The binder, an antibody Fv, covers a helix, the neighbouring strands and part of a second helix on an SDR family NAD(P)-dependent oxidoreductase from Actinomycetes, shown here as what may be one domain. All structures and outcomes come from computation, not experiment.

Target: MRLAGRSVLVTGATGGIGGAITHDLARRGCAVIVTGRRQTHVTRLVTELGPPARGLVADLTKPEEIRDLLASADPVDVLVANAGS

Starting design: VH: EVQLVESGGGLIQPGGSLRLSCSASEFNSDDYYYTWVRQAPGKGLEWVSIIFPKGYAYYADSVKGRFSISRDDSRNTLYLQMNSLRAEDTAVYYCARDEFPYDDDEDYDGLAIWGQGTMVTVSS VL: QSALTQPPSASGSPGQSVTISCTGTRSYNIRYIPVSWYQQHPGKAPKLIISENNKRPSGVPARFSGSKSGNRASLTVSGLQTEDEADYYCSSLDLFNFPYVFGTGTKVTVL

A model of the two together, with the target as the first chain:
Amino acid sequence: MRLAGRSVLVTGATGGIGGAITHDLARRGCAVIVTGRRQTHVTRLVTELGPPARGLVADLTKPEEIRDLLASADPVDVLVANAGS
Amino acid sequence: EVQLVESGGGLIQPGGSLRLSCSASEFNSDDYYYTWVRQAPGKGLEWVSIIFPKGYAYYADSVKGRFSISRDDSRNTLYLQMNSLRAEDTAVYYCARDEFPYDDDEDYDGLAIWGQGTMVTVSS
Amino acid sequence: QSALTQPPSASGSPGQSVTISCTGTRSYNIRYIPVSWYQQHPGKAPKLIISENNKRPSGVPARFSGSKSGNRASLTVSGLQTEDEADYYCSSLDLFNFPYVFGTGTKVTVL
């Protein structure tokens, strides 16, 4: 499956496993959207990845907020649900 | 105390180019992010550009494709190259910075250090 | 145009309190994003007076306070003094759209 050019939302992106996943997806040419509860964690990862990576600061304990954010943003092709550290 | 000093402003005709400089007494692109913020006469603050420690740069839509932010740690200087200038680019241009939050317990503090600005006038 | 809306003006007499609001939009929601506040006197550079929603940098008088609830941040100047007459801007960083956003600005007049 070709991932290049796809928009991918990664939950739990600021943790160790999530960070590795986002870097690998970015290397493959995905437009990665990283999420996290704290702006500082999201900012660090987004600015390490560079364009076209973007960040959404959200409370991951509230699934409806994730759905609302996805509805207000550009379509997301793939969701990677990565819970925990 | 860290000081930022802008220079390179002046009067220019539409379509012209200018390069602004922001000299710092202490410059460290690994620890800080740097911004350009402008203010047209009688108007509010408008973000122009930002550059992060890894060197990725971002621009406001109004200047994208015309302006380029860069830095040179060996010269303690941040730059803004402004091309294809328009009357609406007339403003005081400020450089500003803040510490990049590497620690998990830190939040963004806002722009703690500002220069005093340099005036750019784009007029026929 | 700004994603952060402030009232254009506010006023109070010396000794009173003035509160300035800063409201995001549906697509630029500041609920989880830190908000900063800047004071600007005429002809001067902006000065950071509140960071991380409610923290005062060293040297900022205690009469300046900030708060945030949901998509709305507030700056309160209590015990208003003549030198508090200035323009005030809120600000935040949006990593989804990548603007460092300044609010529309509020001119505070001391009567």
């Amino acid at each position: 499956m070709r991932l290049a050019g796809r928009s991918v939302l990664v939950t739990g992106a600021t943790g160790g496993i999530g960070g590795a996943i986002t870097h690998d997806l970015a290397r493959r040419g995905c437009a990665v959207i990283v999420t996290g509860r704290r702006q500082t964690h999201v900012t660090r990862l987004v600015t390490e990845l560079g364009p076209p990576a973007r960040g959404l600061v959200a409370d991951l304990t509230k699934p409806e907020e994730i759905r609302d954010l996805l509805a207000s943003a550009d379509p997301v092709d793939v969701l990677v649900a990565n819970a925990g550290s | 105390e860290v000081q930022l000093v802008e220079s390179g402003g002046g009067l220019i005709q539409p379509g012209g180019s200018l390069r602004l400089s922001c000299s710092a007494s202490e410059f460290n692109s690994d620890d800080y992010y740097y911004t350009w913020v402008r203010q047209a006469p009688g108007k509010g603050l408008e973000w122009v550009s930002i550059i992060f420690p890894k060197g990725y740069a971002y621009y406001a839509d109004s200047v994208k494709g015309r302006f380029s932010i860069s830095r040179d740690d060996s010269r303690n200087t941040l730059y803004l190259q402004m091309n294809s200038l328009r009357a609406e680019d007339t403003a005081v241009y400020y450089c500003a910075r803040d510490e990049f939050p590497y620690d998990d317990d830190e939040d963004y503090d806002g722009l703690a250090i500002w220069g005093q600005g340099t005036m750019v006038t784009v007029s026929s | 145009q700004s994603a952060l809306t402030q009232p254009p003006s506010a006023s109070g007499s010396p000794g009173q309190s003035v509160t300035i609001s800063c409201t995001g939009t549906r697509s630029y929601n500041i609920r989880y994003i830190p908000v900063s506040w800047y004071q600007q006197h005429p002809g001067k550079a902006p000065k950071l007076i509140i960071s991380e929603n409610n923290k005062r940098p060293s040297g900022v008088p205690a009469r300046f306070s900030g708060s945030k609830s949901g998509n709305r941040a507030s700056l309160t100047v209590s015990g208003l003094q003549t030198e508090d007459e200035a323009d005030y801007y809120c600000s935040s960083l949006d990593l989804f759209n990548f603007p460092y956003v300044f609010g529309t600005g509020t001119k505070v007049t001391v009567l």

Binder residues are marked heavy or light and numbered sequentially along each chain, not by an antibody scheme; unmarked residues are the target's. Each variant is compared with the baseline, the best design so far.

## Light 55

What does light K55->F do to binding? It is predicted to enhance it, and becomes the baseline. Neither side chain at this CDR-L2 position steadily touches the target. Elsewhere, heavy Y33 gains packing on T43 and heavy D109 a hydrogen bond to Q39, while some other contacts lapse, so any effect seems indirect.

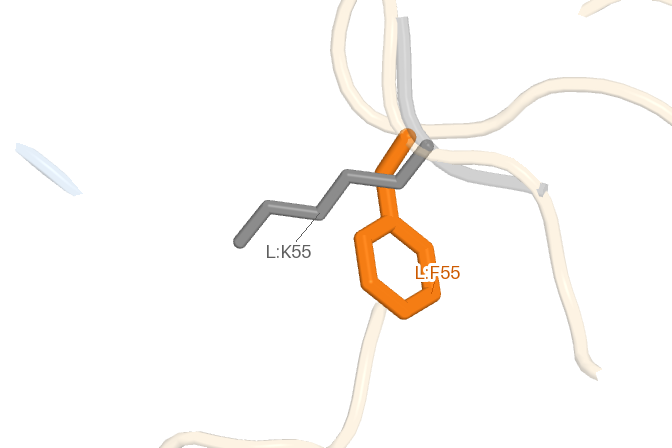
Light K55->F, with the old side chain gray and the new one orange; target residues, blue in these close-ups, are too distant to appear. Throughout, dashed lines are the polar contacts of just the one model drawn; the description keeps to bonds found in a majority of the models.

## Heavy 100 and 108

Is heavy F100->M + heavy Y108->R going to bind worse? No, about equally in the model, so the baseline stands. In CDR-H3, methionine gives up the ring's packing on T43 and R44, and arginine puts a positive charge near R38, which tyrosine only grazed. Both look unfavorable, yet the pair is tolerated.

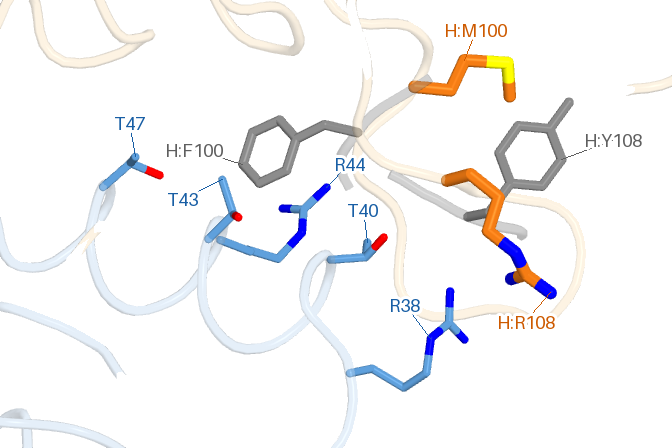
Heavy F100->M + heavy Y108->R beside target R38, T43 and R44.

## Heavy 52 and light 96

Will heavy F52->L + light F96->R engage the target more strongly? No, far less strongly by prediction, and no reliable pose emerges. In the baseline, heavy F52 rests on T47 and light F96 lies against I33, R54, L56, A73 and D74. Arginine may suit that partly hydrophobic patch poorly, but either mutation could be responsible.

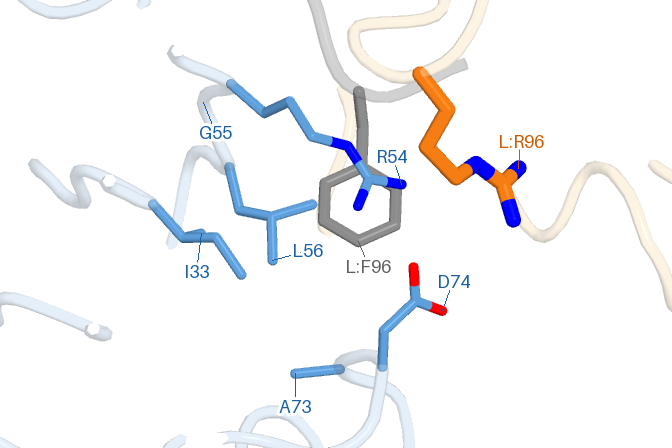
Light F96->R, overlaid on the baseline pose, near target I33, R54, L56 and A73.

## Heavy 103 and light 34

Does heavy D103->E + light P34->S raise binding? It does in the model, and both are kept. Heavy 103 has no steady contact either way. In CDR-L1, proline packed on Q39 and V57; serine keeps the Q39 packing and adds a backbone hydrogen bond to it. Freeing the amide NH that proline lacks may help, though neither mutation is tested alone.

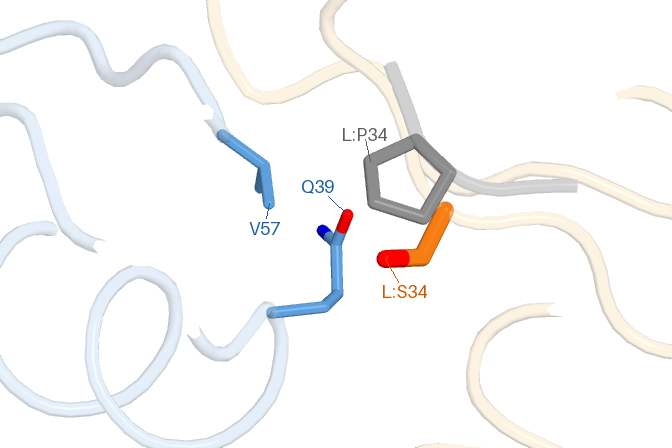
Light P34->S with target Q39 and V57.

## Heavy 30

Any binding penalty from heavy D30->K? None is predicted, and no bonus either, so it is not kept. Neither residue at this CDR-H1 position holds a contact with the target, which probably explains why reversing the charge matters little.

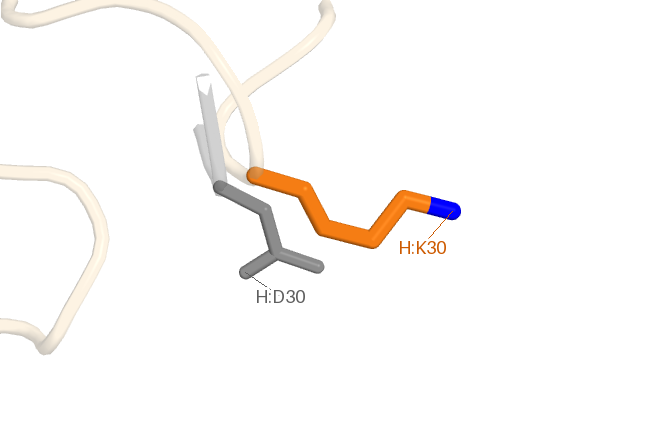
Heavy D30->K, with no target residue close enough to draw.

## Heavy 56, 101, 102 and 108

Before ordering heavy Y56->E + heavy P101->L + heavy Y102->S + heavy Y108->R, should we expect binding to suffer? No, the set is predicted to help, and all four enter the baseline. Glutamate keeps tyrosine's contact with P51 but loses G50. Leucine newly packs on T43, serine brushes T40, H41 and R44, and arginine lies against R38 despite the like charge. Heavy K54 also gains a hydrogen bond to the E48 backbone. No single mutation can take the credit.

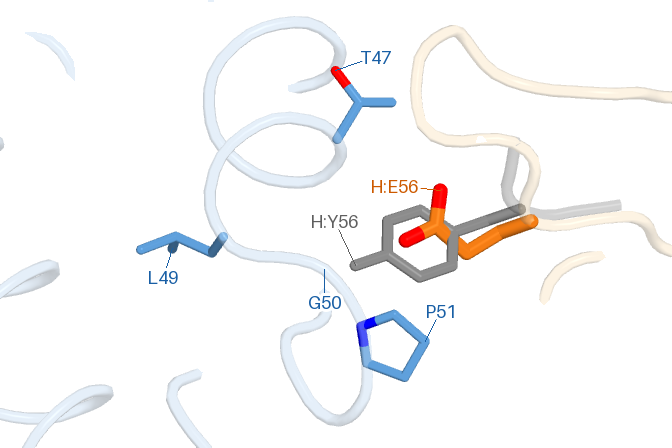
Heavy Y56->E near target G50 and P51.

## Light 32

How does light Y32->I affect binding? Predicted binding falls sharply, and the model finds no dependable pose. The tyrosine packs on L56, A58 and L69, pairs backbone to backbone with V57, and hydrogen-bonds to the L69 backbone. Isoleucine has no polar side-chain group, and its branching close to the backbone may fit poorly beside the target's strand.

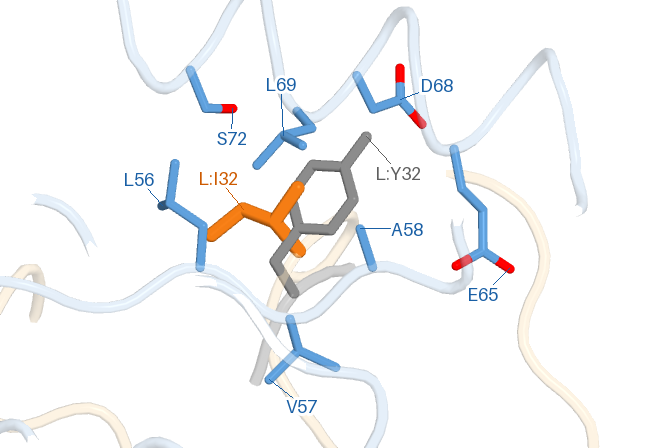
Light Y32->I among target L56, V57, A58 and L69.

## Heavy 56 and light 32

Will heavy E56->Y + light Y32->N bind worse? No, better by prediction, and this becomes the baseline. The restored heavy Y56 covers G50 as well as P51. Light N32 keeps the backbone pairing with V57, packs on L56 and D68, and trades the bond to L69 for hydrogen bonds to S72 and the V57 backbone. A small amide seems well suited here, though the tyrosine may share the gain.

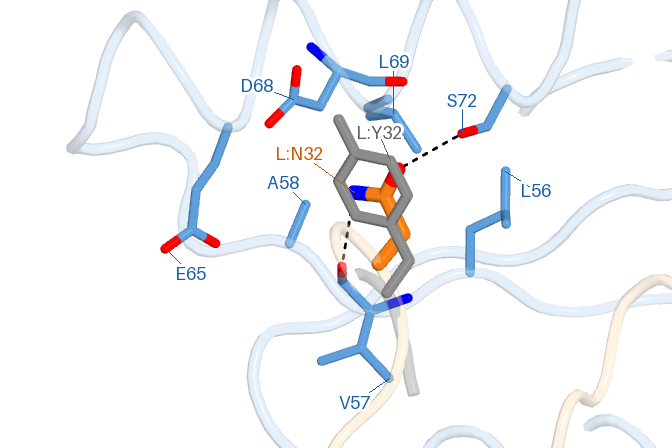
Light Y32->N with target L56, V57, D68 and S72.

## Light 32 and 96

Will light N32->I + light F96->K strengthen the interaction? No, it is predicted to be far weaker. Isoleucine touches more residues but loses asparagine's side-chain hydrogen bonds. Lysine keeps L56 and bonds to the G55 and S72 backbones, yet abandons the ring's packing on I33, R54 and A73. Both positions plausibly suffer from the swap of polar and nonpolar character.

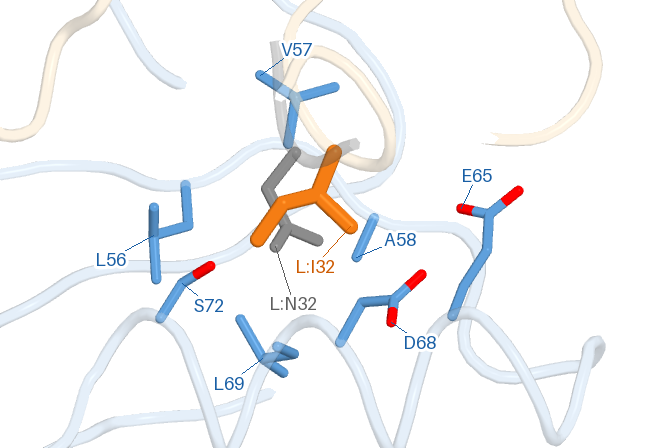
Light N32->I near target L56, V57, L69 and S72.

## Light 32, 33, 95 and 96

Does light N32->H + light I33->W + light L95->M + light F96->Q raise binding? It doesn't; modelled binding drops. Histidine preserves the hydrogen bonds to V57 and S72, tryptophan reaches L56, and methionine exchanges V42 for V46. Glutamine hydrogen-bonds to R54 but leaves I33 and A73. That lost hydrophobic cover is one possible cause among four mutations.

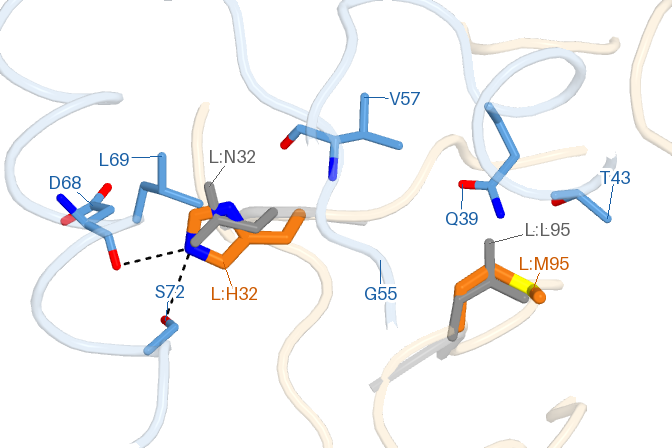
Light N32->H + light L95->M with target T43, G55, V57 and S72.

## Heavy 109 and light 32

Any penalty from heavy D109->P + light N32->I? Yes, a large predicted one. Proline keeps aspartate's contact with Q39 but loses T40. Isoleucine still packs, but all of this position's hydrogen bonds disappear, even the backbone pairing with V57. Light S34 also loses its bond to Q39, suggesting that two anchors loosen together.

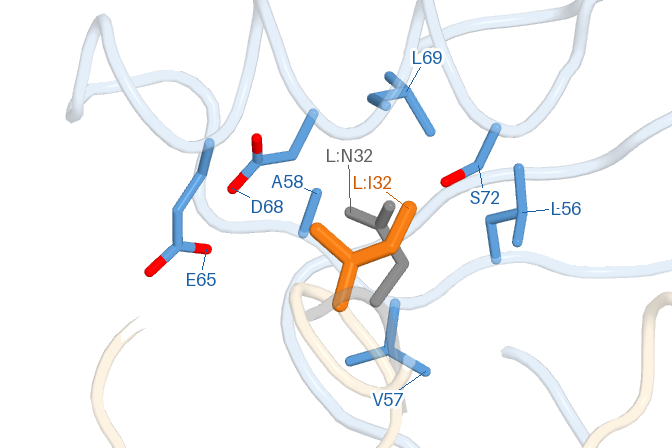
Light N32->I beside target L56, V57, D68 and S72.

## Heavy 100

Would ordering heavy F100->M cost any binding? No, it is computed to be essentially neutral, and the baseline stays. Phenylalanine packs on R44 while methionine makes no steady contact, so that packing apparently contributes little.

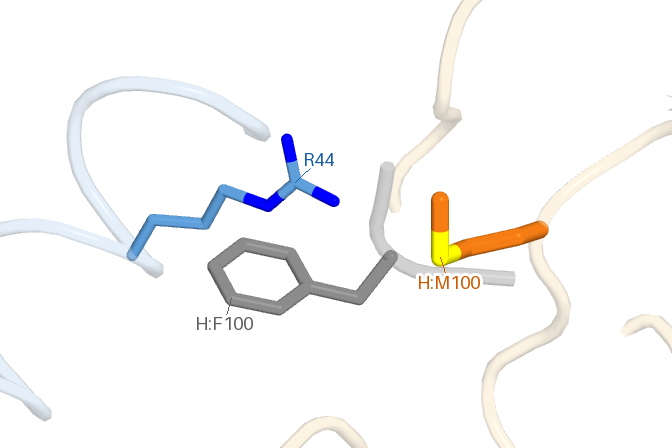
Heavy F100->M near target R44, with the old binder overlaid on the new pose.

## Heavy 109 and light 93

What is the consequence of heavy D109->H + light L93->P? Predicted binding is greatly reduced, and the pose shifts. Aspartate packed on Q39 and T40, and the leucine's backbone hydrogen-bonded to Q39; both replacements merely skim Q39. Proline may disturb the CDR-L3 backbone, though its share cannot be separated from histidine's.

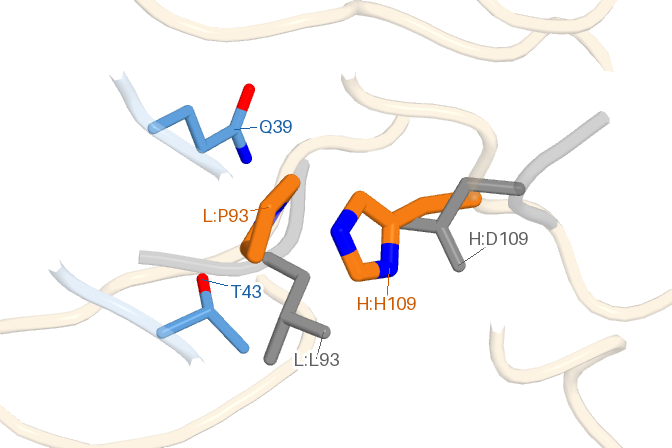
Heavy D109->H + light L93->P near target Q39 and T43, with the old binder overlaid on the new pose.

## Light 29

Is light N29->T going to bind worse? No, about equally in the prediction, and it is not adopted. Although it lies in CDR-L1, neither side chain steadily meets the target, so there is apparently little to gain or lose.

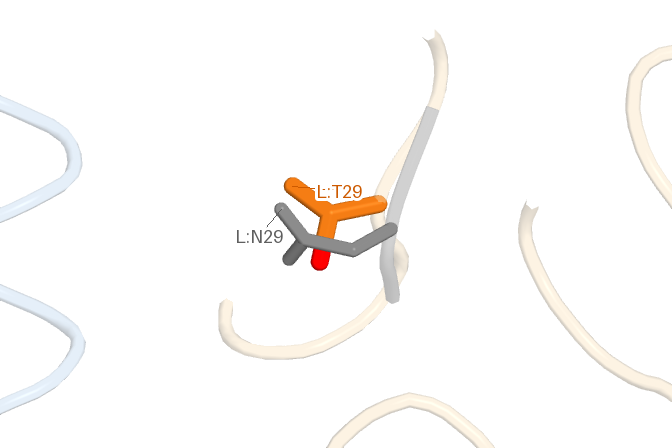
Light N29->T, with no target residue within drawing range.

## Heavy 100 and light 32

Will heavy F100->M + light N32->I hold the target more strongly? No, less strongly in the model. Methionine packs on T43 and R44 this time. Isoleucine retains the V57 backbone pairing but loses the side-chain bonds to V57 and S72. Since the methionine alone is neutral, isoleucine is the likely cause.

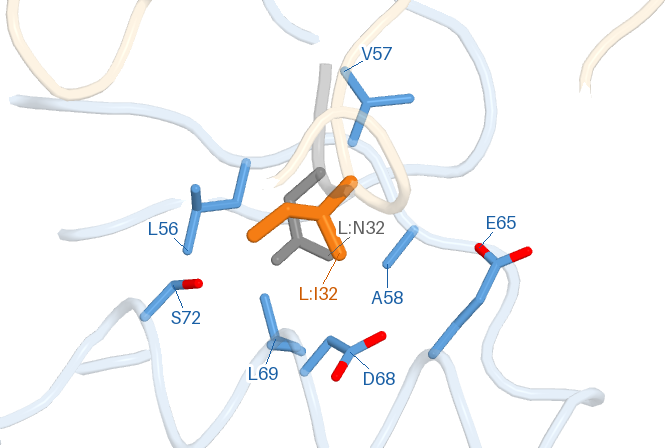
Light N32->I with target L56, V57, D68 and S72.

## Light 95

Does light L95->R raise binding? It doesn't; predicted binding plunges, with no trustworthy pose. This CDR-L3 leucine packs on V42, T43 and G55, between helix and strand, and pairs its backbone with G55. A long, charged side chain probably cannot settle into that snug, largely nonpolar spot.

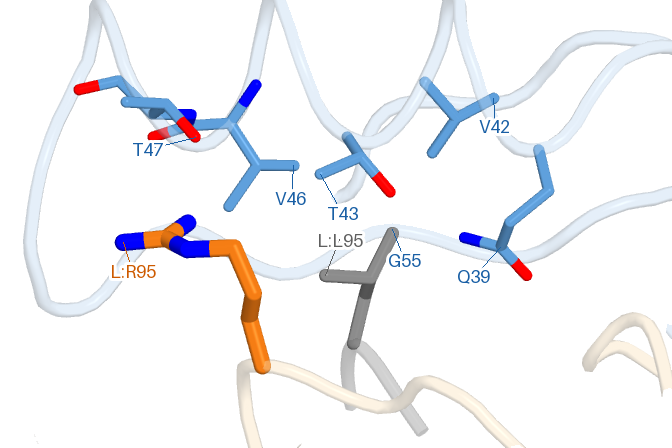
Light L95->R among target V42, T43, V46 and G55.

## Light 31 and 32

Any penalty from light R31->G + light N32->V? Yes, predicted binding is weaker. Glycine gives up arginine's packing on D68. Valine keeps the backbone pairing with V57 but, like isoleucine, cannot offer side-chain hydrogen bonds. Either loss could contribute.

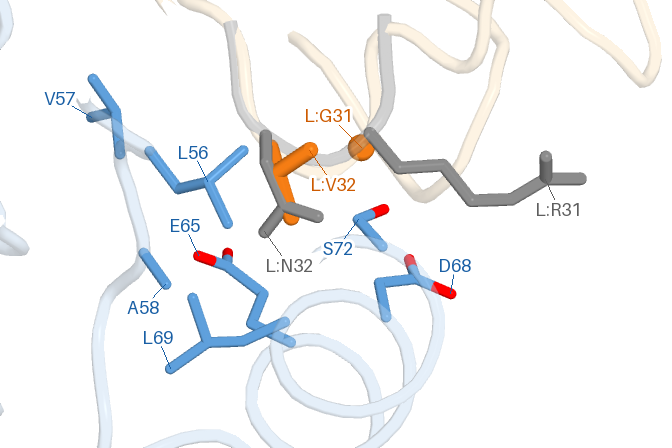
Light R31->G + light N32->V near target V57, E65, D68 and S72.

## What this target wants

The best design, predicted to bind far better than the start, carries heavy P101->L + heavy Y102->S + heavy D103->E + heavy Y108->R + light Y32->N + light P34->S + light K55->F.

Its sequence: VH: EVQLVESGGGLIQPGGSLRLSCSASEFNSDDYYYTWVRQAPGKGLEWVSIIFPKGYAYYADSVKGRFSISRDDSRNTLYLQMNSLRAEDTAVYYCARDEFLSEDDEDRDGLAIWGQGTMVTVSS VL: QSALTQPPSASGSPGQSVTISCTGTRSYNIRNISVSWYQQHPGKAPKLIISENNFRPSGVPARFSGSKSGNRASLTVSGLQTEDEADYYCSSLDLFNFPYVFGTGTKVTVL

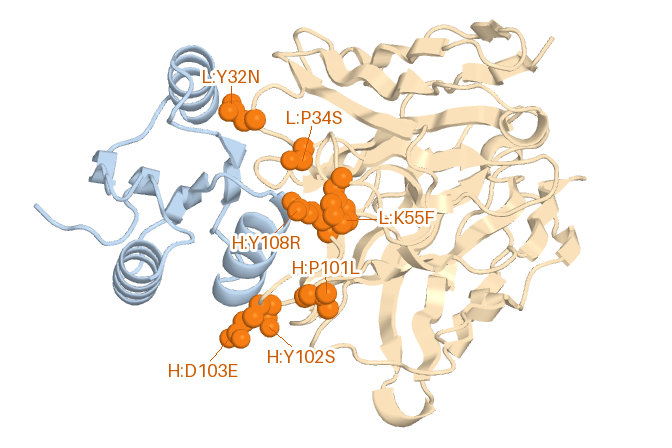
The final complex, with the target pale blue, the binder pale orange and the side chains that differ from the start as orange spheres.

The predictions favor a light chain that pairs with the target's strand, through light 32 at V57 and light 95 at G55. Light 32 does best in designs with asparagine, which also hydrogen-bonds to S72; every variant with isoleucine or valine there fares worse. Light 95 favors leucine against V42 and T43, and light 96 a phenylalanine over I33, L56 and A73. Arginine at light 95 is best avoided, as are charged or polar residues at light 96, though those appear only alongside other mutations.

Around Q39, the favored designs keep backbone hydrogen bonds from light S34 and light L93 and packing from heavy D109, with no proline at these positions. Heavy F52 and heavy Y56 lay aromatic rings on T47 and the G50–P51 loop. Heavy 30, heavy 100 and light 29 tolerate the substitutions tried, while the predicted gain from light F55 shows that positions without direct contact can still matter.